Q: What is the target?

A: It is an SprT-like domain-containing protein from Flammeovirga, possibly just one domain of it. The binder is a 66-residue minibinder with two helices.

Q: Here are the sequences.

Target: MFILNSCAYFDMDVSPRNLVVEYASDDLIPIFHKHVERFIIEADKRNYTFRNKRVKIQWDSGLASYIHGQSNVMRDIKINPSSTKIGIEHMECQLIVHEMFHSLCQDFRGDVHDDKEFIEGTVYFTSLMVASSTKYNFPTLEHQELWDQYFDRLFQ

Starting binder: LEAQKEFLKDLKEQKEYNENTLKEVEEEIEKGDTKELRSLRKSLKLEIEPYEKLIKRNEKEIKKLE

Predicted starting complex, target first:
């Protein structure tokens, strides 16, 4: 008797606007909340859907010194409080967006660390968030449209 | 143009972070080779290549704007 499990792909049905974000302690909020909100907005603009309704962000001082953050399929995002990315706004953005992409957009069919296409997509999306952050201030909508076109050319 | 130059600087910083992390991971592997460390090494190597591509493309585009 055969029982076949098809894992070719999953529908990711959670609208980014419906994501529930839990911060395990209050000091995470001023560091990451604005980047989390921007990630949700940019994912929604691009019609992404998320695999999970919830994500929990927490400190974990038990992470090895070379690990800045870690995420798993159980929706936990663990941030190393000793990470040198903390205190540098665009690095904080890169860190949390990288982990959120893993937590919410990861295909559960394989080991994410071996998936070149997913890793390249992670770099693309984190770079998009950094490029479109308030750091690069666009005084007009026309300037933002020109930047979006420039950004798209870089990633083609 | 200034935004693009700042983005280029940020891309180089991100690549350098990954290269330094890769060096640390390789040192840890010499102390005790594990599946988790080998997987992390592989992902870091794969992540560096896209940053190199983006840096080159950004440099080319900046030249066009200058």
């Amino acid at each position: 008797m055969f029982i076949l499990n098809s894992c070719a792909y999953f529908d990711m049905d959670v609208s980014p606007r419906n994501l529930v974000v839990e911060y395990a302690s209050d000091d995470l909020i001023p560091i990451f909340h604005k980047h989390v909100e921007r990630f949700i907005i940019e994912a929604d603009k691009r019609n992404y859907t998320f695999r999970n309704k919830r994500v929990k962000i927490q400190w974990d001082s038990g992470l090895a010194s070379y690990i800045h953050g870690q995420s798993n399929v159980m929706r936990d995002i663990k941030i190393n409080p000793s990470s040198t990315k903390i205190g540098i706004e665009h690095m904080e953005c890169q860190l949390i967006v990288h982990e959120m992409f893993h937590s919410l957009c990861q295909d559960f069919r394989g080991d994410v660390h071996d998936d070149k296409e997913f890793i390249e997509g992670t770099v693309y999306f984190t770079s998009l968030m950094v490029a479109s952050s308030t750091k690069y201030n666009f005084p007009t909508l026309e300037h933002q449209e020109l930047w979006d076109q420039y950004f798209d050319r870089l990633f083609q | 143009l200034e935004a693009q130059k700042e983005f280029l600087k940020d891309l180089k910083e991100q690549k350098e972070y990954n290269e330094n992390t890769l060096k640390e991971v390789e040192e840890e592997i010499e102390k005790g080779d594990t599946k988790e460390l080998r997987s992390l090494r592989k992902s870091l190597k794969l992540e560096i290549e896209p940053y190199e591509k983006l840096i080159k493309r950004n440099e080319k585009e900046i030249k066009k704007l200058e």

Where does the binder sit?

A: Its first helix runs past target Tyr136, His90, Met91 and the Tyr66 loop. Its second follows the target from His113 through Ile119 and Val123 to Leu154. All structures and binding changes here are computed, with nothing measured in the lab. Each mutant is built on and compared with the baseline, the best binder so far.

Q: Does L46P/L54E affect how the binder binds?

A: It seems to: predicted binding weakens. In the second helix, binder Leu46 rests against target Lys116 and Ile119, and Leu54 against target Leu154 and Phe155. The mutant has no reliable pose. Proline may distort the helix, and glutamate probably suits that hydrophobic patch poorly.

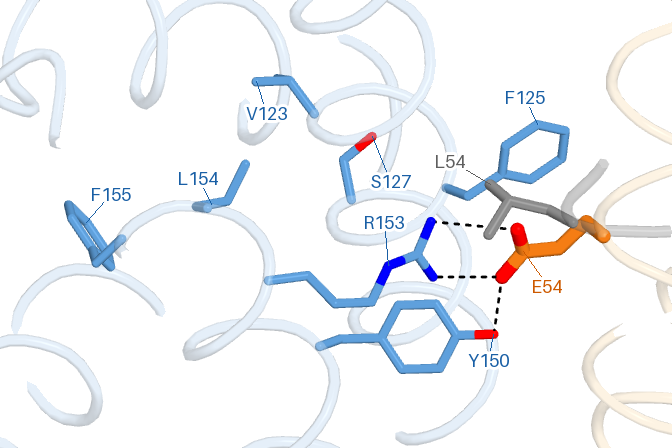
L54E near target Leu154 and Phe155, with the old side chain gray, the new one orange and target residues blue. Throughout, dashed lines are the polar contacts of just the one model drawn; the text goes by what most predictions agree on, which may be fewer bonds.

Q: What is A3D/F7E/E47S likely to do to binding?

A: Likely nothing, by the prediction. Binder Phe7, in the first helix, nestles among target residues including Val130, Ala131, Tyr136 and Trp147. Glu7 keeps Ala131 and hydrogen-bonds to target His143. Binder Asp3 meets target Tyr136, while Ser47 largely lets go of target Ile119 and Val123. The contacts don't explain why so much lost packing is tolerated.

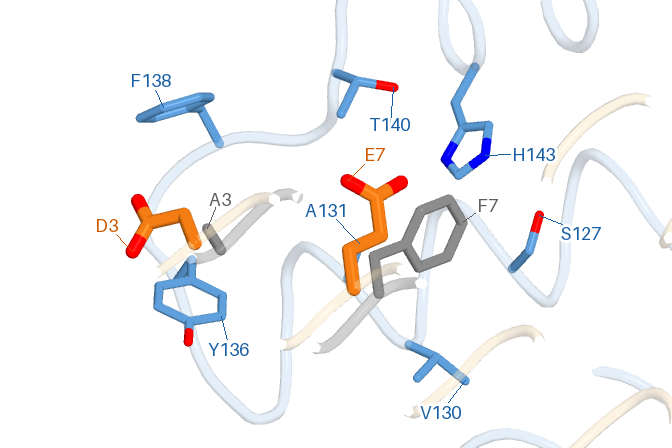
F7E and A3D near target Ala131, Tyr136 and His143.

Q: Does E28Q/Y51L push affinity up or down?

A: Neither direction, in the model. Binder Gln28 lies against target Tyr66 as the glutamate does, and binder Leu51 takes over the tyrosine's contact with target Val123. The baseline stays.

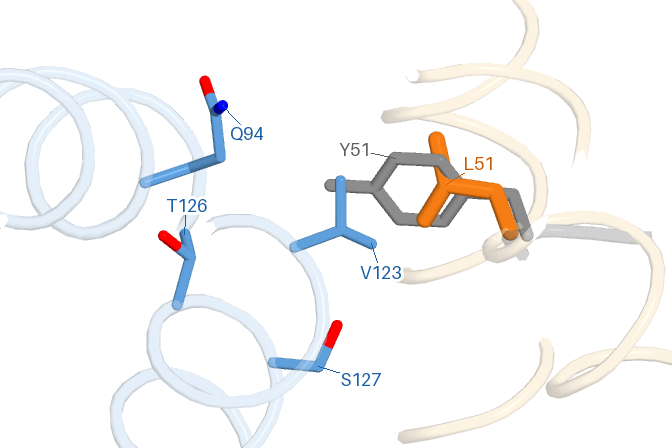
Y51L beside target Val123.

Q: How does E13R/L46K look for binding?

A: Poor; predicted binding deteriorates, and no dependable pose emerges. Binder Glu13 normally hydrogen-bonds to target His90, which arginine may not reproduce. Binder Lys46 would also put a positive charge beside target Lys116. Either could be responsible.

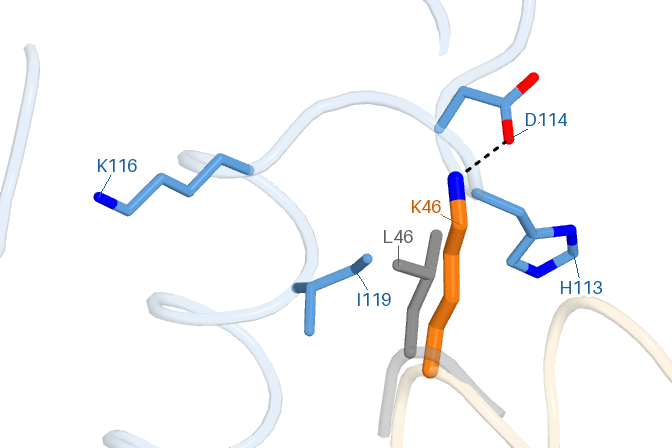
L46K near target Lys116 and Ile119.

Q: Does the F7Y/L46W mutant hold the target more tightly?

A: The prediction says yes, and it becomes the baseline. Binder Tyr7 keeps an aromatic ring against target Val130, Ala131 and Tyr136, and hydrogen-bonds to target His143 and the Ser127 backbone. Binder Trp46 retains target Lys116 and Ile119 while spreading onto Asp114 and Asp115. Both the added hydroxyl and the broader ring plausibly help, but their shares can't be separated.

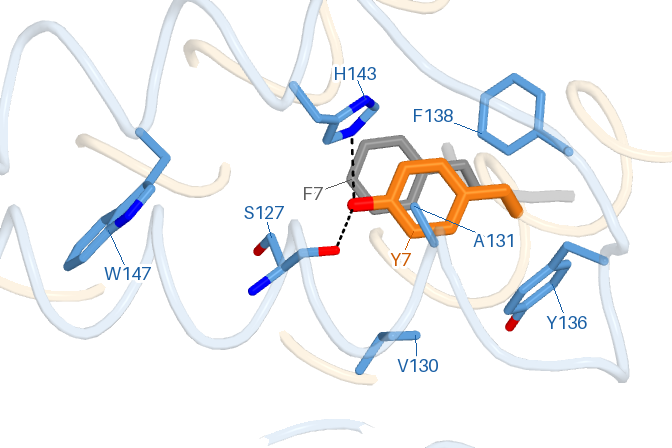
F7Y among target Ser127, Val130, Tyr136 and His143.

Q: Could L11H/Q14Y give a tighter hold?

A: No, a looser one is predicted. Binder His11 gains a hydrogen bond to target Ser127, but nearby Tyr7 loses its bonds to that residue and to target His143. Binder Tyr14 still covers target His90, Met91 and Gln94, without glutamine's bond to the His90 backbone. The new rings may crowd this face of the first helix.

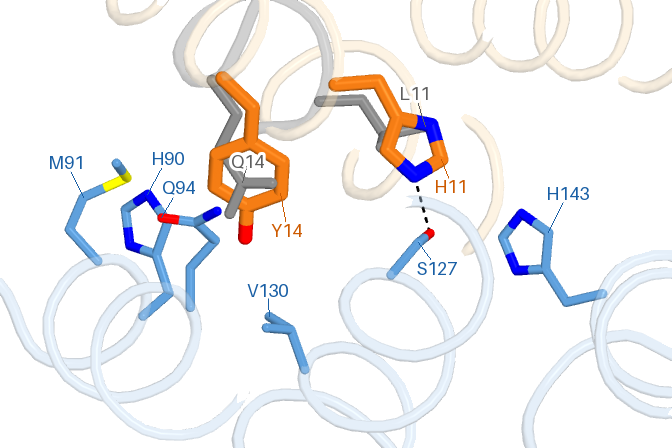
Q14Y and L11H near target His90, Met91, Gln94 and Ser127.

Q: Tell me whether Q14L/T21D affects binding.

A: It doesn't appear to in the model, so neither is kept. Binder Leu14 touches target Met91 and Gln94 but gives up His90. Binder Asp21 preserves the threonine's hydrogen bond to target His68 while leaving Tyr66. Glutamine's backbone bond thus seems dispensable.

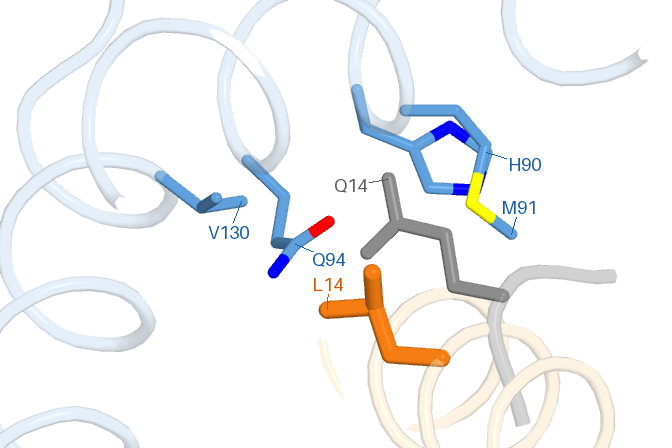
Q14L beside target His90, Met91 and Gln94.

Q: What is L37D/E47H likely to do?

A: Likely diminish binding, as modelled. Binder Leu37 leans on target Tyr66, which Asp37 hardly reaches. Binder His47 keeps target Ile119 and Val123 and adds a hydrogen bond to His98, yet binder Glu13 loses its bond to target His90. A new hydrogen bond doesn't guarantee a gain overall.

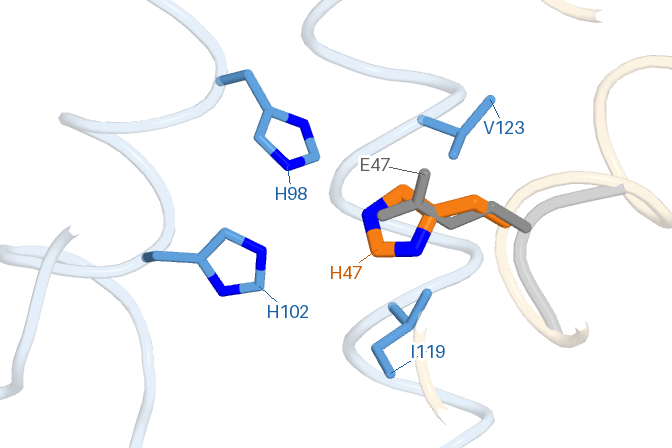
E47H near target His98, Ile119 and Val123, with the old binder laid onto the new pose.

Q: Which way does Y7E/E13M/Y17W push affinity?

A: Down, in the prediction. Binder Glu7 still bonds to target His143 but abandons Val130, Ala131 and Tyr136. Binder Met13 touches target His90 without a hydrogen bond. Binder Trp17 loses target His68 and the tyrosine's bonds to target Thr84 and Lys85. Since an earlier mutant tolerates Glu7, the loss can't simply be pinned on it.

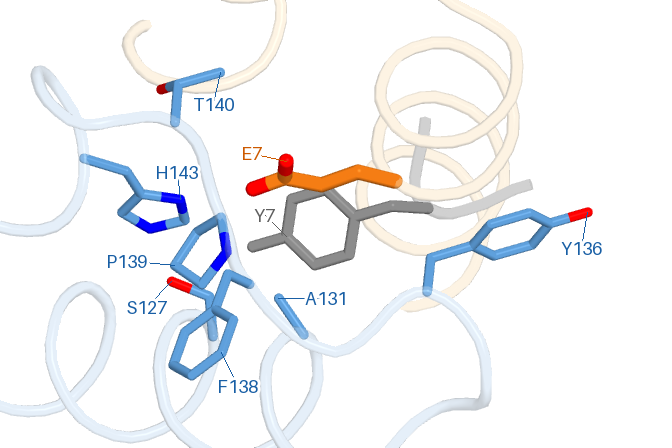
Y7E near target Tyr136, Pro139 and His143.

Q: How does Y17Q/E47K look?

A: Very poor; predicted binding falls sharply, with no trustworthy pose. Glutamine removes the binder ring that sits among target His68, Thr84, Lys85 and Met91. Binder Lys47 reverses the charge next to target Ile119 and Val123. The missing ring is a plausible cause, though not an isolated one.

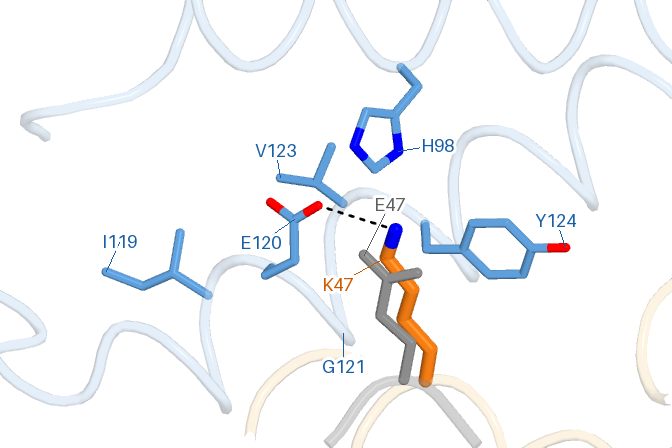
E47K near target His98, Ile119 and Val123.

Q: Does the Y7R/S39D/L54N mutant hold on more tightly?

A: Seemingly not; its predicted grip loosens greatly, and the pose is uncertain. Binder Arg7 brings a long, charged chain to a largely hydrophobic pocket. Asn54 makes polar a binder position that now rests on target Tyr124. Binder Ser39 only grazes target His113, so the effect of Asp39 is hard to judge.

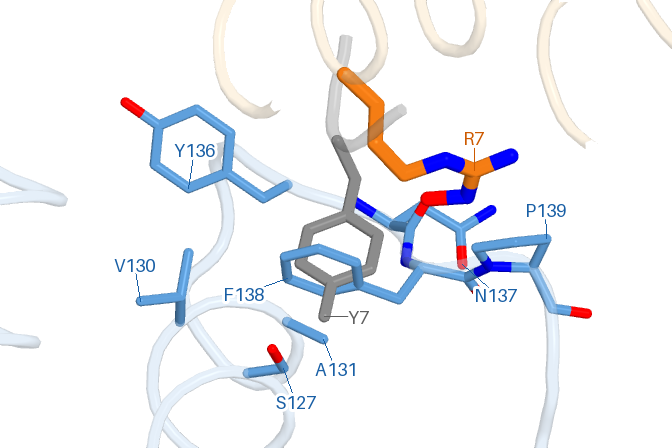
Y7R near target Val130, Ala131 and Tyr136.

Q: Could P50Q/R57L/E61D tighten the hold?

A: No, the modelled hold is looser. All three lie in the second helix. Binder Gln50 keeps target Glu120 and Val123 but loses Tyr124, perhaps fitting less snugly than compact proline. Binder Leu57 trades target Glu142 and Leu146 for His143, which binder Tyr7 no longer contacts. Binder Asp61 avoids glutamate's closeness to the like-charged target Glu142, but makes little contact.

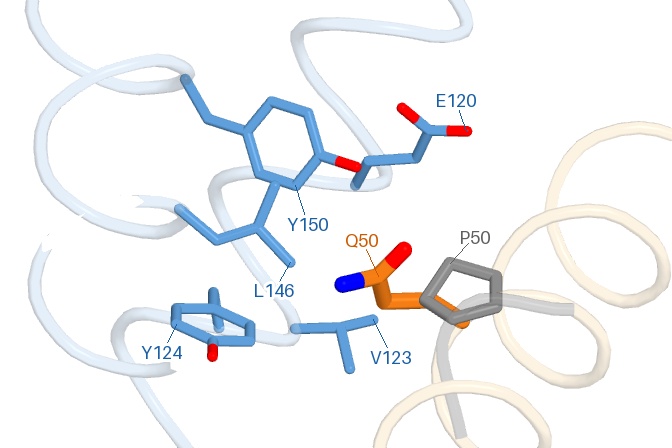
P50Q beside target Glu120, Val123 and Tyr124.

Q: Does E28F/Y51L affect binding?

A: It seems to: computed binding weakens. Binder Phe28 still meets target Tyr66, and Leu51 still meets target Val123, so these contacts explain little. Farther off, binder Tyr7 loses its bond to target His143. Y51L is tolerated alongside E28Q, which casts suspicion on Phe28, although the baseline differs.

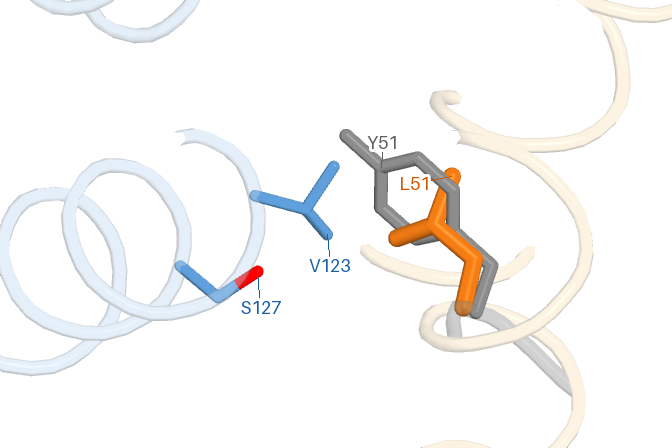
Y51L near target Val123 and Ser127, with the old binder laid onto the new pose.

Q: What is E24Y/S43N/K53F likely to do?

A: Likely diminish binding, the model suggests. Binder Asn43 sits closer to target His113 and Ile119, and Phe53 gains target Tyr124 and Leu146. However, binder Tyr24 drops glutamate's hydrogen bond to target Ser65, and binder Glu13 and Gln14 lose contact with target His90. Added bulk may shift the first helix.

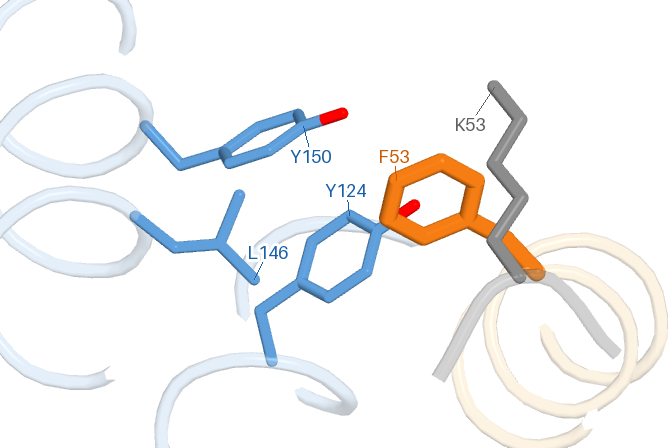
K53F near target Tyr124, Leu146 and Tyr150.

Q: Does E49Y/P50K/L54A move affinity up or down?

A: Far down, by the prediction, leaving no convincing pose. Binder Tyr49 cannot form glutamate's salt bridge to target Lys116. Binder Lys50 replaces a compact contact with target Val123 and Tyr124, and Ala54 shrinks another with Tyr124. Every mutant replacing Leu54 fares worse, hinting that it matters, though each carries other substitutions.

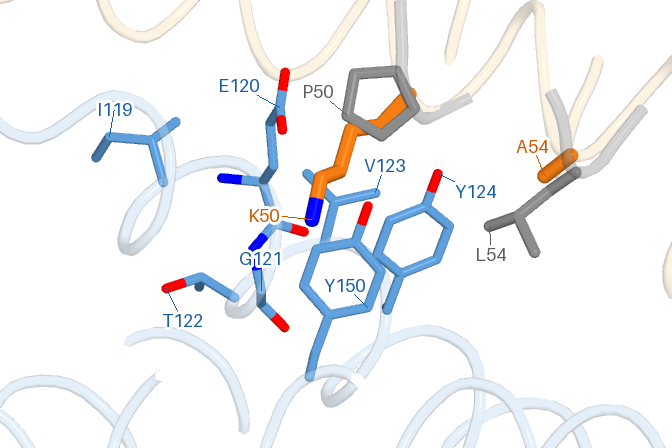
P50K and L54A near target Val123 and Tyr124, with the mutant laid onto the earlier design's pose.

Q: How does Q14L/Y17F/L37V look for binding?

A: Very promising: predicted binding improves greatly, and this becomes the baseline. Binder Phe17 keeps the ring among target His68, Thr84, Lys85 and Met91, shedding tyrosine's hydrogen bonds. Binder Leu14 covers target His90, Met91 and Gln94, while Val37 only brushes target Tyr66. Leu14 and Phe17 may form a continuous hydrophobic surface over target Met91. Q14L brings no gain with T21D, so it can't be credited alone.

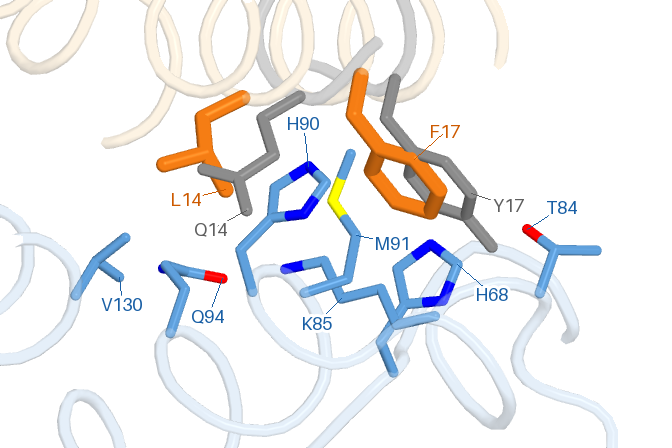
Y17F and Q14L near target His68, Thr84, His90 and Met91.

Q: Does the E24F/K42R mutant hold on more tightly?

A: Seemingly not; its predicted grip loosens. Binder Phe24 gains contact with target Tyr66, and binder Arg42 keeps lysine's salt bridge to target Asp114. Meanwhile, binder Phe17 slips off target Thr84 and Ala3 off target Tyr136. As with Tyr24, a ring here may displace the first helix.

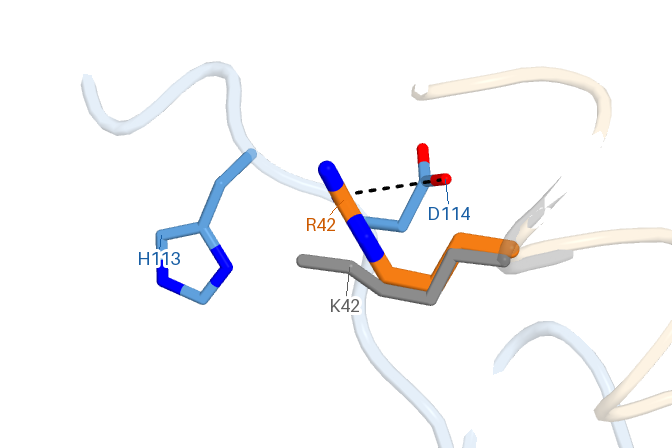
K42R beside target His113 and Asp114.

Q: Which design is best overall?

A: The one carrying F7Y/Q14L/Y17F/L37V/L46W. It is predicted to bind far better than the start, with a confidently modelled interface.

Final binder: LEAQKEYLKDLKELKEFNENTLKEVEEEIEKGDTKEVRSLRKSLKWEIEPYEKLIKRNEKEIKKLE

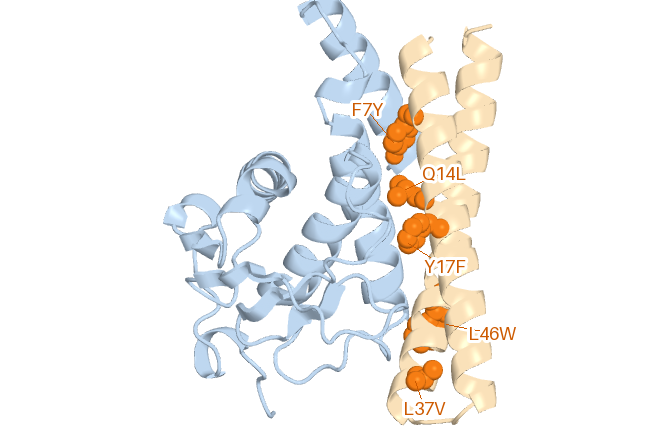
The whole final complex, with the target pale blue, the binder pale orange and the side chains that differ from the start as orange spheres.

Q: What does this target want from a binder?

A: On the first helix, the predictions favor Tyr7 against target Val130 and Tyr136, with a hydrogen bond to the Ser127 backbone, and hydrophobic Leu14 and Phe17 around target Met91. On the second, they favor broad Trp46 over target Lys116 and Ile119, compact Pro50 against Val123, and Leu54 against Tyr124 and Phe155. The best design also keeps polar links: binder Glu13 to target His90, and salt bridges from binder Asp10, Lys42 and Glu61 to target Lys135, Asp114 and Arg153.

The predictions disfavor mutants with proline or lysine at binder position 46, polar or small residues at 54, glutamine or tryptophan at 17, histidine or lysine at 47, and aromatic rings at 24 or 28. Because substitutions always come in groups, these preferences remain inferences.